A loop tryptophan, side by side with a phenylalanine, was the landmark of this site on a glyoxalase/fosfomycin resistance/dioxygenase domain-containing protein from Pseudomonadota. Next to this aromatic pair, strands offered a mostly nonpolar face, exposed backbone and an arginine.

The target sequence: MPQLSAYLSFDGNCAEAMRFYERVLGGRLDALIRYADAPPDAAMPVLSDEDAGRIMYARLTLDEQTLLGSDATAGHPYPGNRGVALALVYPTVSDAHRVFDHLAEGGSVTMPLQKTFWAEAYGALVDRYGTRWMVSGGRMTH

The starting minibinder, 64 residues long: MLYKEVNYKGYKIEVYKYKDKDGNIILKFFLNGKQIDKIKLINDDILDFIISDAIFNLIKILDQ

Computed backbone of the complex, before any changes:
Amino acid sequence: MPQLSAYLSFDGNCAEAMRFYERVLGGRLDALIRYADAPPDAAMPVLSDEDAGRIMYARLTLDEQTLLGSDATAGHPYPGNRGVALALVYPTVSDAHRVFDHLAEGGSVTMPLQKTFWAEAYGALVDRYGTRWMVSGGRMTH
Amino acid sequence: MLYKEVNYKGYKIEVYKYKDKDGNIILKFFLNGKQIDKIKLINDDILDFIISDAIFNLIKILDQ
């Protein structure tokens, strides 16, 4: 079976975002490579000074799963992460509450974590970096 | 008020959307005319994902 990973795009705050996800979700941020530190590539466009400190590649490993990230460059406008949400499912309601509250700091809550007909705890938010999350906890039907 | 309607194996699933006086979004879910849940949202940013997820889970329950 293939391995699937989410790849997030940011507009200059990838490093901050990925460190935040490491603190909240756990795992290990095992790659964080700036454009300035990448080997030269003949196919790469000319980088501005602003682009040099931006992240070309970031990898957060969550046990068997991977979250990837990078920053857009000046030559490639950042459209935002739209039409996508990441789903987190926790065995316990308390873990779901803890993670939901941390992700929501500085962000925008769409649906406060609450009981639904299908989940003991379910909620949704957009975090301060523009990533959309759906968080569930307890006994689940999906 | 009626936001979405799905017919599944003879079941009628309806989702109604309201705003309360504070500007919050209220979603009411009906199965064959009977309300089965009410969910409160602060905004509509992820609304359609939430509705799709809710309907999918209801269909899973109905298939049991």

All structures and binding effects here were computed, and would need confirming by experiment.

Residues numbered above 64 belong to the target, and all others named here to the binder. The binder's fourth strand, including positions 37 to 41, ran past M111, Q114 and F117. The following loop, including 42 to 46, lay against T110 and R132, and the helix, including 49 to 61, crossed M134, Y122, W118 and F117. Each step was compared with the parent sequence, the best design up to that point.

## Step 1: K40L, N43S, K60Y

K40 hydrogen-bonded to Q114 through its backbone, N43 bonded to S108, V109 and T110, and K60 had no lasting contact. Adding these edits was predicted to make binding tighter, and all three entered the parent sequence. L40 kept its bond, S43 traded the asparagine's bonds for a backbone pairing with T110, and Y60 stayed free. The pairing may have helped, but no edit was isolated.

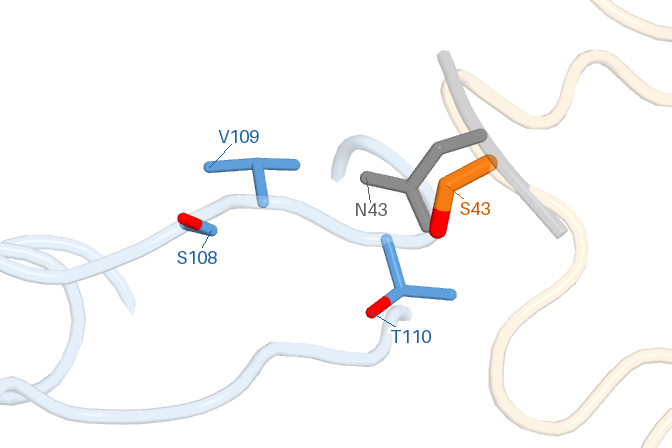
N43S beside target S108, V109 and T110, with the old side chain gray, the new one orange and target residues blue. Only one of the repeated predictions is pictured each time, with dashes for its possible hydrogen bonds; the description keeps to bonds found in a majority of the models.

## Step 2: L41I, L58N

L41 in the strand rested on M111, and L58 in the helix on F117. The computed verdict was neutral, so the parent sequence stood. I41 still met M111, while N58 kept F117 and added W118 and a hydrogen bond to R139. N57 lost W118 and I61 lost F117, perhaps cancelling those gains.

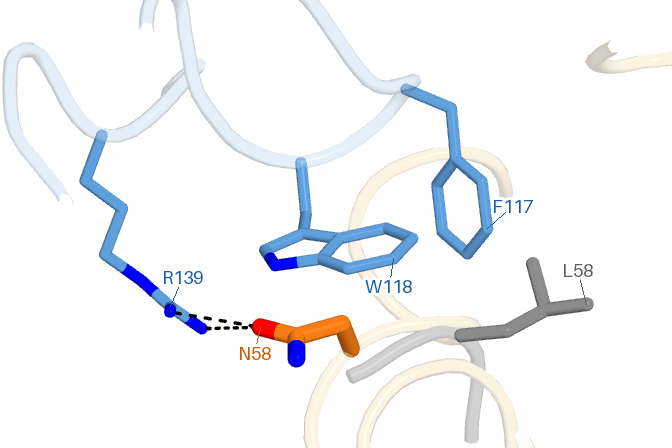
L58N near target F117, W118 and R139, with the old binder laid onto the new pose.

## Step 3: D37N, I42T

D37 touched T116 and F117 and bonded to the F117 backbone, while I42 covered V109 and P112. According to the prediction, the variant bound worse than the parent sequence. N37 preserved the aspartate's contacts, but T42 exchanged packing against V109 for hydrogen bonding. Lost nonpolar cover was a plausible cost, though the missing charge at 37 could also have mattered.

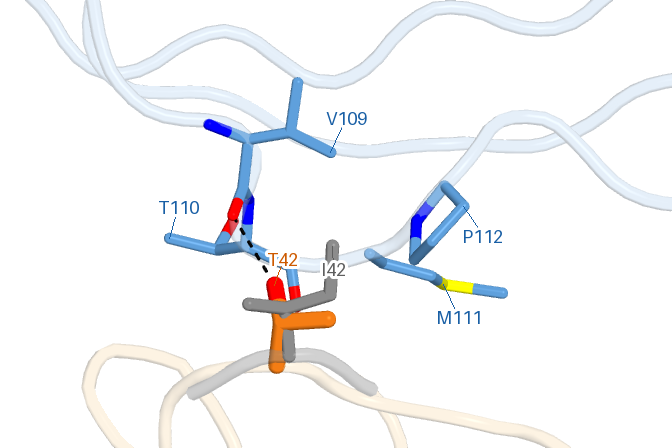
I42T against target V109, T110, M111 and P112.

## Step 4: F49Y, A54P

In the helix, F49 touched A85, and A54 nestled against F117 and W118. The modelled outcome was a large loss of binding. Y49 shifted to M134 and bonded to Y122, while P54 kept both aromatic neighbours. Proline lacks the amide hydrogen a helix needs, so backbone strain was a likely contributor.

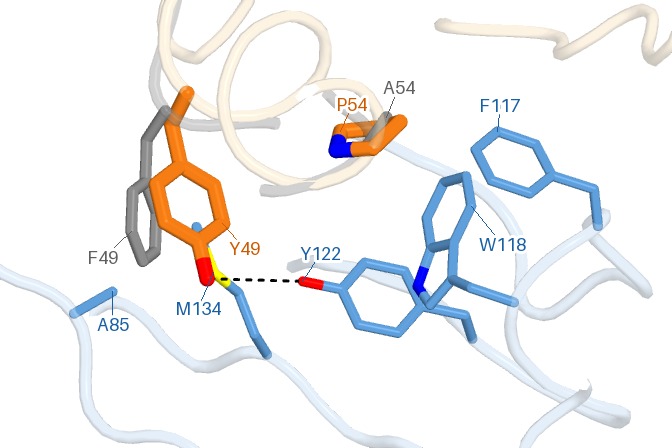
F49Y and A54P among target A85, F117, W118, Y122 and M134.

## Step 5: L40M, I61Q

L40 held Q114 only through its backbone, and I61, late in the helix, leaned on F117. Together the edits left predicted affinity about the same, and neither was kept. M40 reached P112, and Q61 added H142 and a bond to the T141 backbone. Such peripheral contacts may have done little more than replace water.

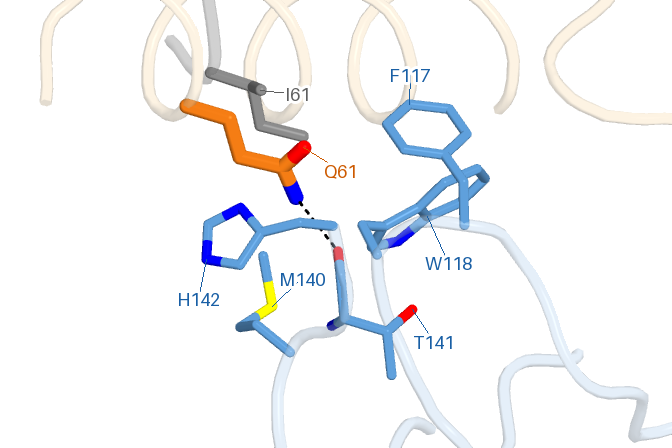
I61Q near target F117, T141 and H142.

## Step 6: I42S, D45H, A54L

I42 lay over V109 and P112, D45 formed a salt bridge with R132, and A54 faced the aromatic pair. In short, much worse binding was expected. The binder could not be placed reliably, so there were no new contacts to interpret. Removing packing and charge while enlarging a snug residue may have been too much at once.

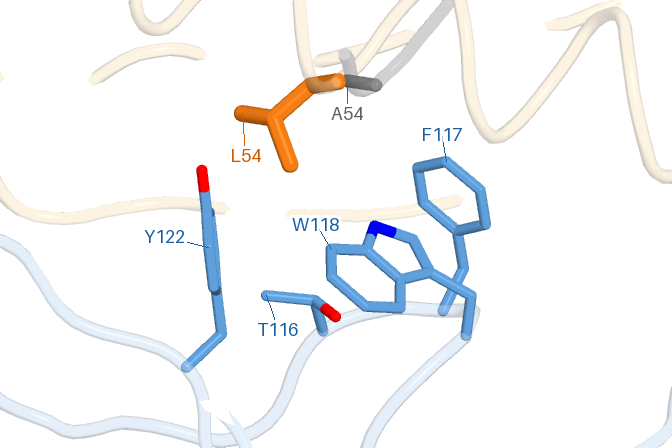
A54L with target T116, F117, W118 and Y122.

## Step 7: L40M, D45N

L40 made its backbone bond to Q114, and D45 paired with R132. Adding these edits was expected to weaken binding. M40 again reached P112, whereas N45 gave up the salt bridge and only grazed T110 and V126. Since L40M had appeared in a neutral variant, the lost charge was the likelier cause.

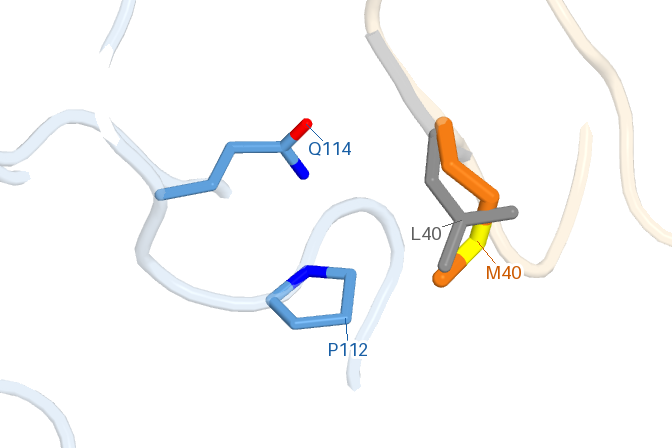
L40M beside target P112 and Q114.

## Step 8: I42D, A54V

I42 covered V109 and P112, and A54 touched both F117 and W118. The computed verdict was a loss. D42 retained the backbone pairing with T110 but left V109, and V54 met only W118. A carboxylate on a nonpolar patch and a branched side chain poorly suited to a helix could each have contributed.

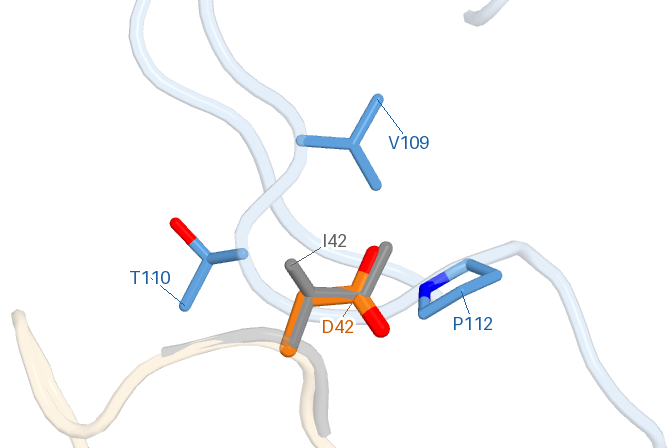
I42D against target V109, T110 and P112.

## Step 9: L40T, L58W

L40 bonded to Q114 from the strand, and L58 rested on F117 from the helix. The prediction had this variant binding far worse than the parent sequence. Both new residues kept those contacts, although A54 lost F117. The bulky indole may have displaced the helix, but the contacts did not explain so large a drop.

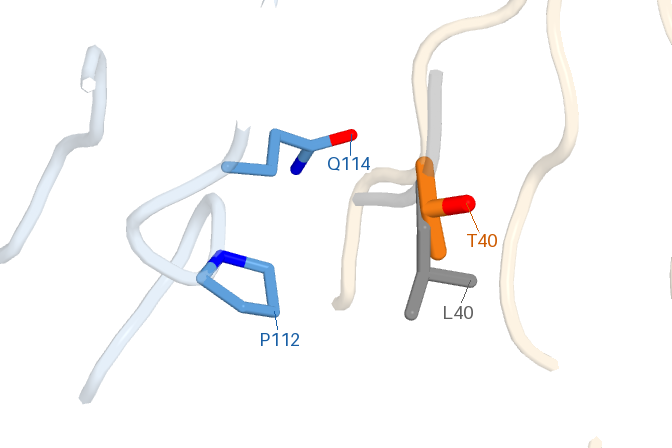
L40T beside target P112 and Q114.

## Step 10: D37H, D53N

D37 bonded to the F117 backbone, while D53 in the helix lay against Y122 and hydrogen-bonded to it. The predicted outcome was a loss of binding. H37 bonded to the K115 backbone instead, and N53 merely brushed W118 and Y122. The carboxylates were probably better acceptors at these spots, though their shares could not be separated.

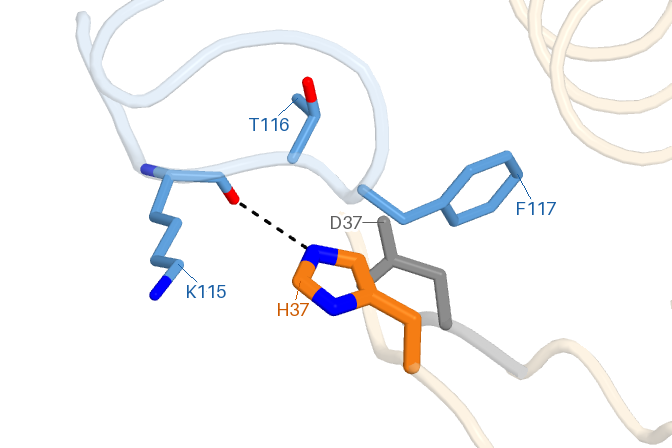
D37H near target K115, T116 and F117.

## Step 11: I39L, I42W

I39 in the strand touched only M111, and I42 in the loop covered V109 and P112. These edits increased predicted affinity, and both joined the parent sequence. L39 now spanned M111, T116 and W118, while W42 kept the isoleucine's partners and the T110 pairing. Leucine's different branching and tryptophan's broad ring may both have buried more surface.

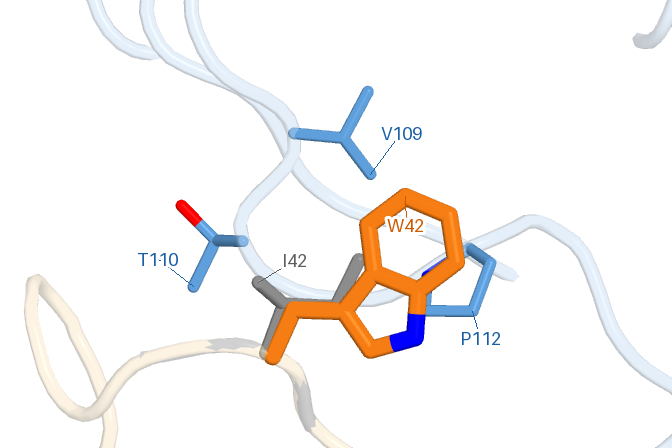
I42W against target V109, T110 and P112.

## Step 12: W42K, N57H

W42 lay across V109 and P112, and N57 in the helix touched W118. In brief, the prediction was worse binding. K42 kept the same partners and H57 added F117, so the contacts offered no clear explanation. A flexible, charged lysine may have covered the patch less well than the ring.

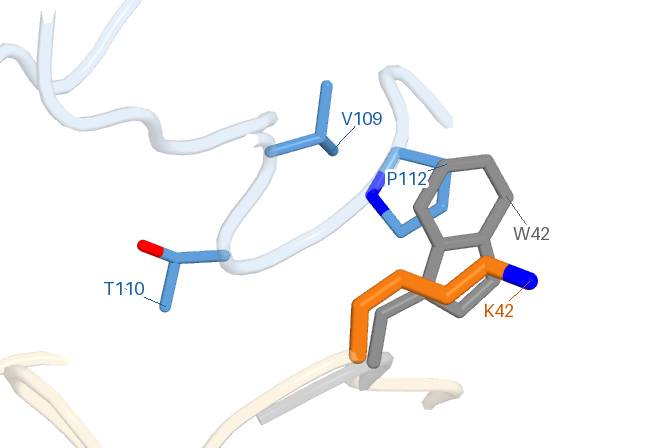
W42K against target V109, T110 and P112.

## Step 13: I46D, A54S

I46 sat among A124, R132 and M134, and A54 against W118. Adding this pair was predicted to make binding much weaker. D46 bonded to T110 and took over the R132 salt bridge from D45, while S54 scarcely reached the aromatic pair. The binder probably paid for partly burying a charge without gaining an extra bridge, and for looser helix packing.

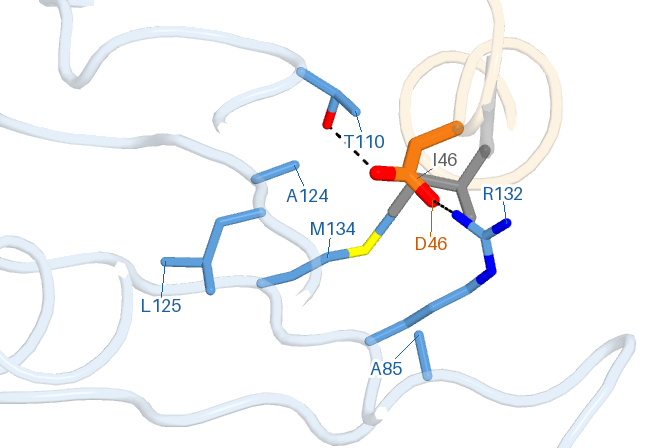
I46D among target T110, A124, R132 and M134.

## Step 14: D45R, A54E

D45 paired with R132, and the A54 methyl touched W118. The computed verdict was a heavy loss. R45 met T110 and V126 but forfeited the bridge, and E54 lay against F117 and bonded to W118. Putting a positive charge near R132 and a carboxylate among aromatic rings probably outweighed the new bonds.

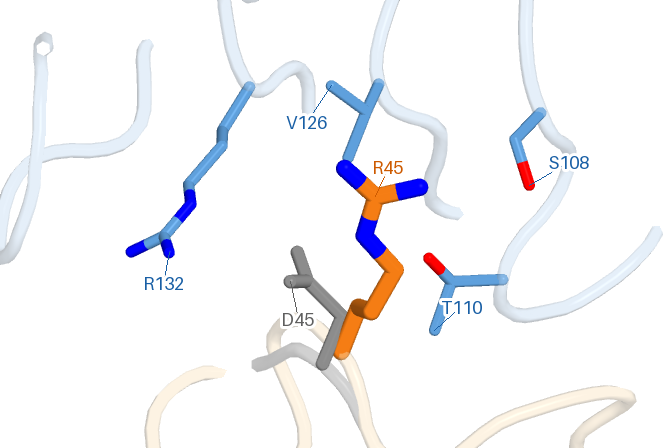
D45R near target S108, T110, V126 and R132.

## Step 15: I46F, I50Y

Both isoleucines faced the target's strands, I46 at A124, R132 and M134, and I50 at M111. According to the prediction, the variant bound far worse than the parent sequence. F46 swung toward G83, V84 and A85, Y50 spread to T110, A124 and M134, and L39 lost M111. The rearrangement suggested that two rings overcrowded the centre.

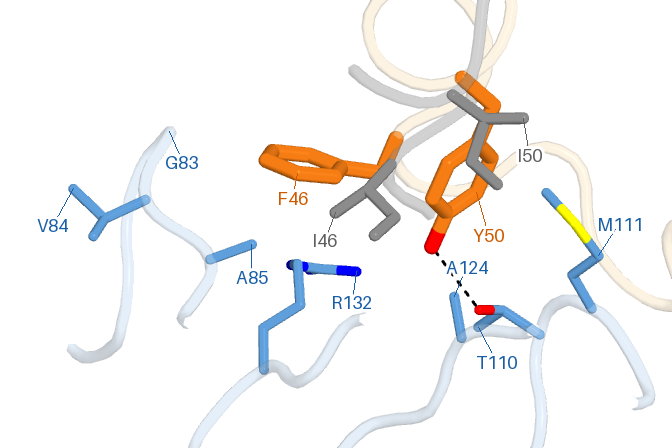
I46F and I50Y among target G83, V84, A85, T110, M111, A124 and R132.

## Step 16: D37T, N57D

D37 touched T116 and bonded to the F117 backbone, and N57 leaned on W118. The modelled outcome was a loss of binding. D57 gained a salt bridge with R139 and bonds to T141 and H142, but T37 lost both T116 and the backbone bond. That anchor may have been worth more than polar links to the target's tail.

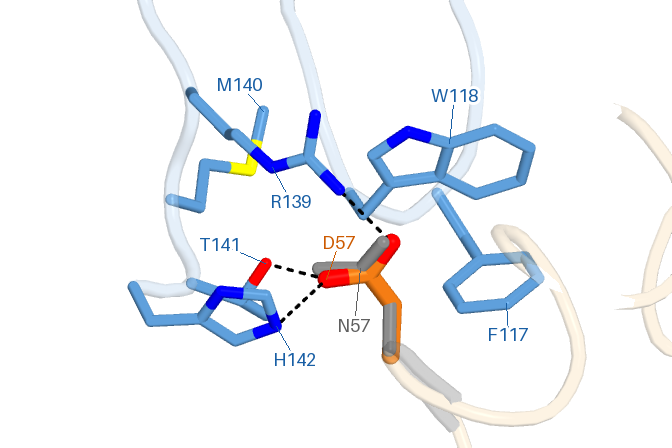
N57D near target W118, R139, T141 and H142.

## Step 17: S43N, I46Q

In the loop, S43 paired with the T110 backbone, and I46 contacted A124, R132 and M134. The edits raised computed affinity, and both were carried forward. The restored N43 kept that pairing and regained its bonds to S108 and V109. Q46 bonded to T110 and the backbones of L125 and W133. Its slender, neutral amide seemed to satisfy groups that isoleucine could not, though N43 may have shared the credit.

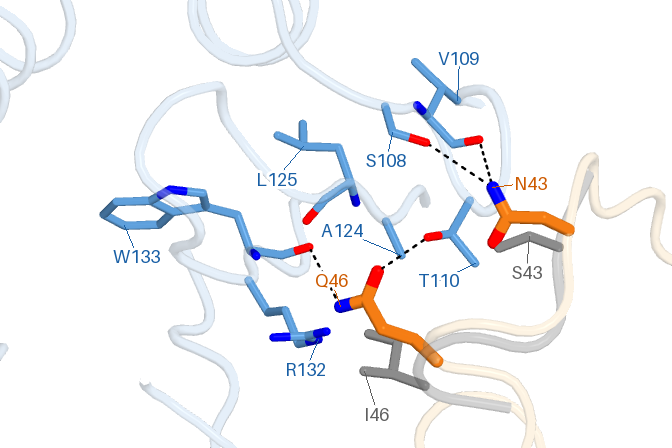
I46Q and S43N among target S108, V109, T110, L125, R132 and W133.

## Step 18: L39Y, A54E, Y60F

L39 spanned M111, T116 and W118, A54 touched the aromatic pair, and Y60 by now rested on T141 and H142. The short version was much worse predicted binding. Y39 and E54 both hydrogen-bonded to W118, while F60 came away from the tail. With A54E again part of a large loss, crowding and buried charge beside W118 were reasonable suspects.

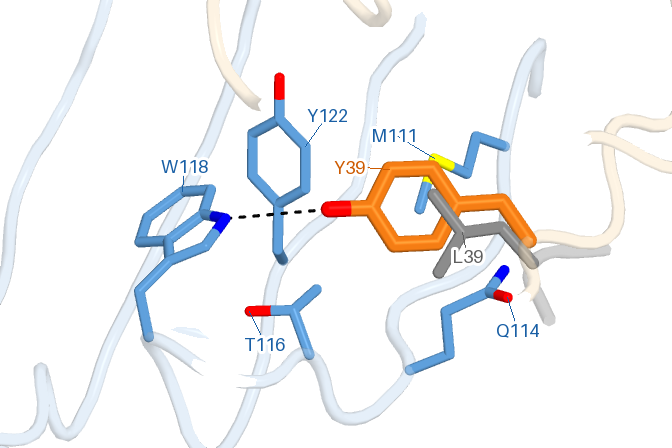
L39Y among target M111, T116, W118 and Y122.

## Step 19: D45S, I50V, N57L

D45 bridged to R132, I50 touched M111, Y122 and A124, and N57 contacted the aromatic pair while bonding to T141 and H142. Adding these edits was expected to weaken binding greatly. S45 bonded to T110 instead of R132, V50 reached only M111, and L57 only W118. Each gave up contacts, so the cost was probably shared.

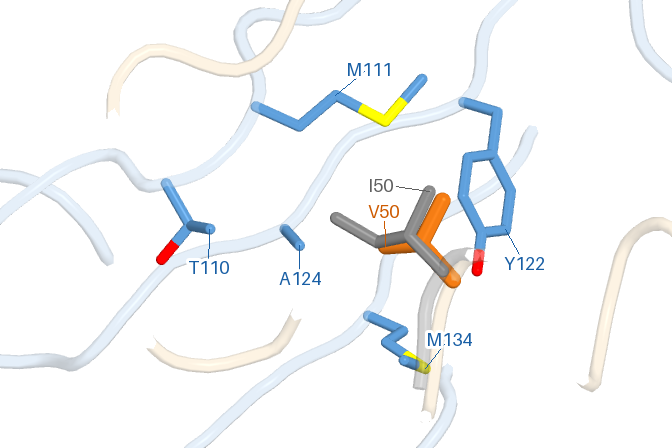
I50V near target M111, Y122 and A124.

## What the target favored

The best design came from step 17 and was predicted to bind far better than the start, with a confidently modelled interface. It carried I39L, K40L, I42W, I46Q and K60Y, with position 43 back at asparagine.

The final sequence: MLYKEVNYKGYKIEVYKYKDKDGNIILKFFLNGKQIDKLLLWNDDQLDFIISDAIFNLIYILDQ

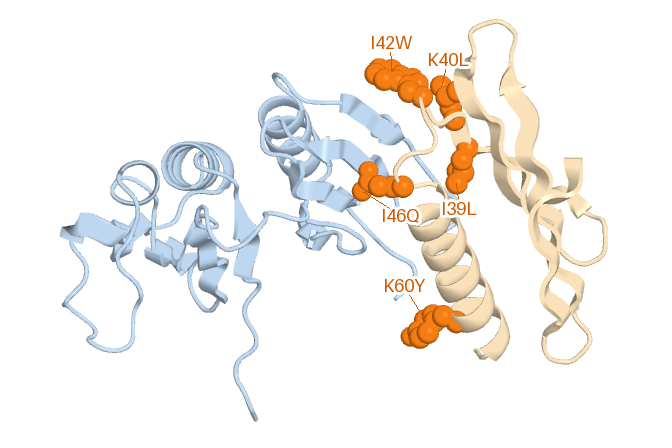
The final complex, with the target pale blue, the binder pale orange and side chains that differ from the start as orange spheres.

Because edits always came in groups, preferences at single positions remained inferences. The predictions favored nonpolar cover from leucine at 39 over M111 and W118, tryptophan at 42 over V109 and P112, and isoleucine at 50 on the target's strands. Around these they favored well-placed polar groups: aspartates at 37, 45 and 53 for the F117 backbone, R132 and Y122 respectively, and neutral amides at 43 and 46 for the hydroxyls and backbone around T110. Against F117 and W118, the helix did best with a small alanine at 54, supported by N57 and L58.

Every variant that replaced A54, removed the charge at 37 or 45, or put a small polar or charged residue at 42 was predicted to bind worse. The predictions also disfavored variants with aspartate at 46, paired rings at 46 and 50, or tryptophan at 58, even when new contacts formed.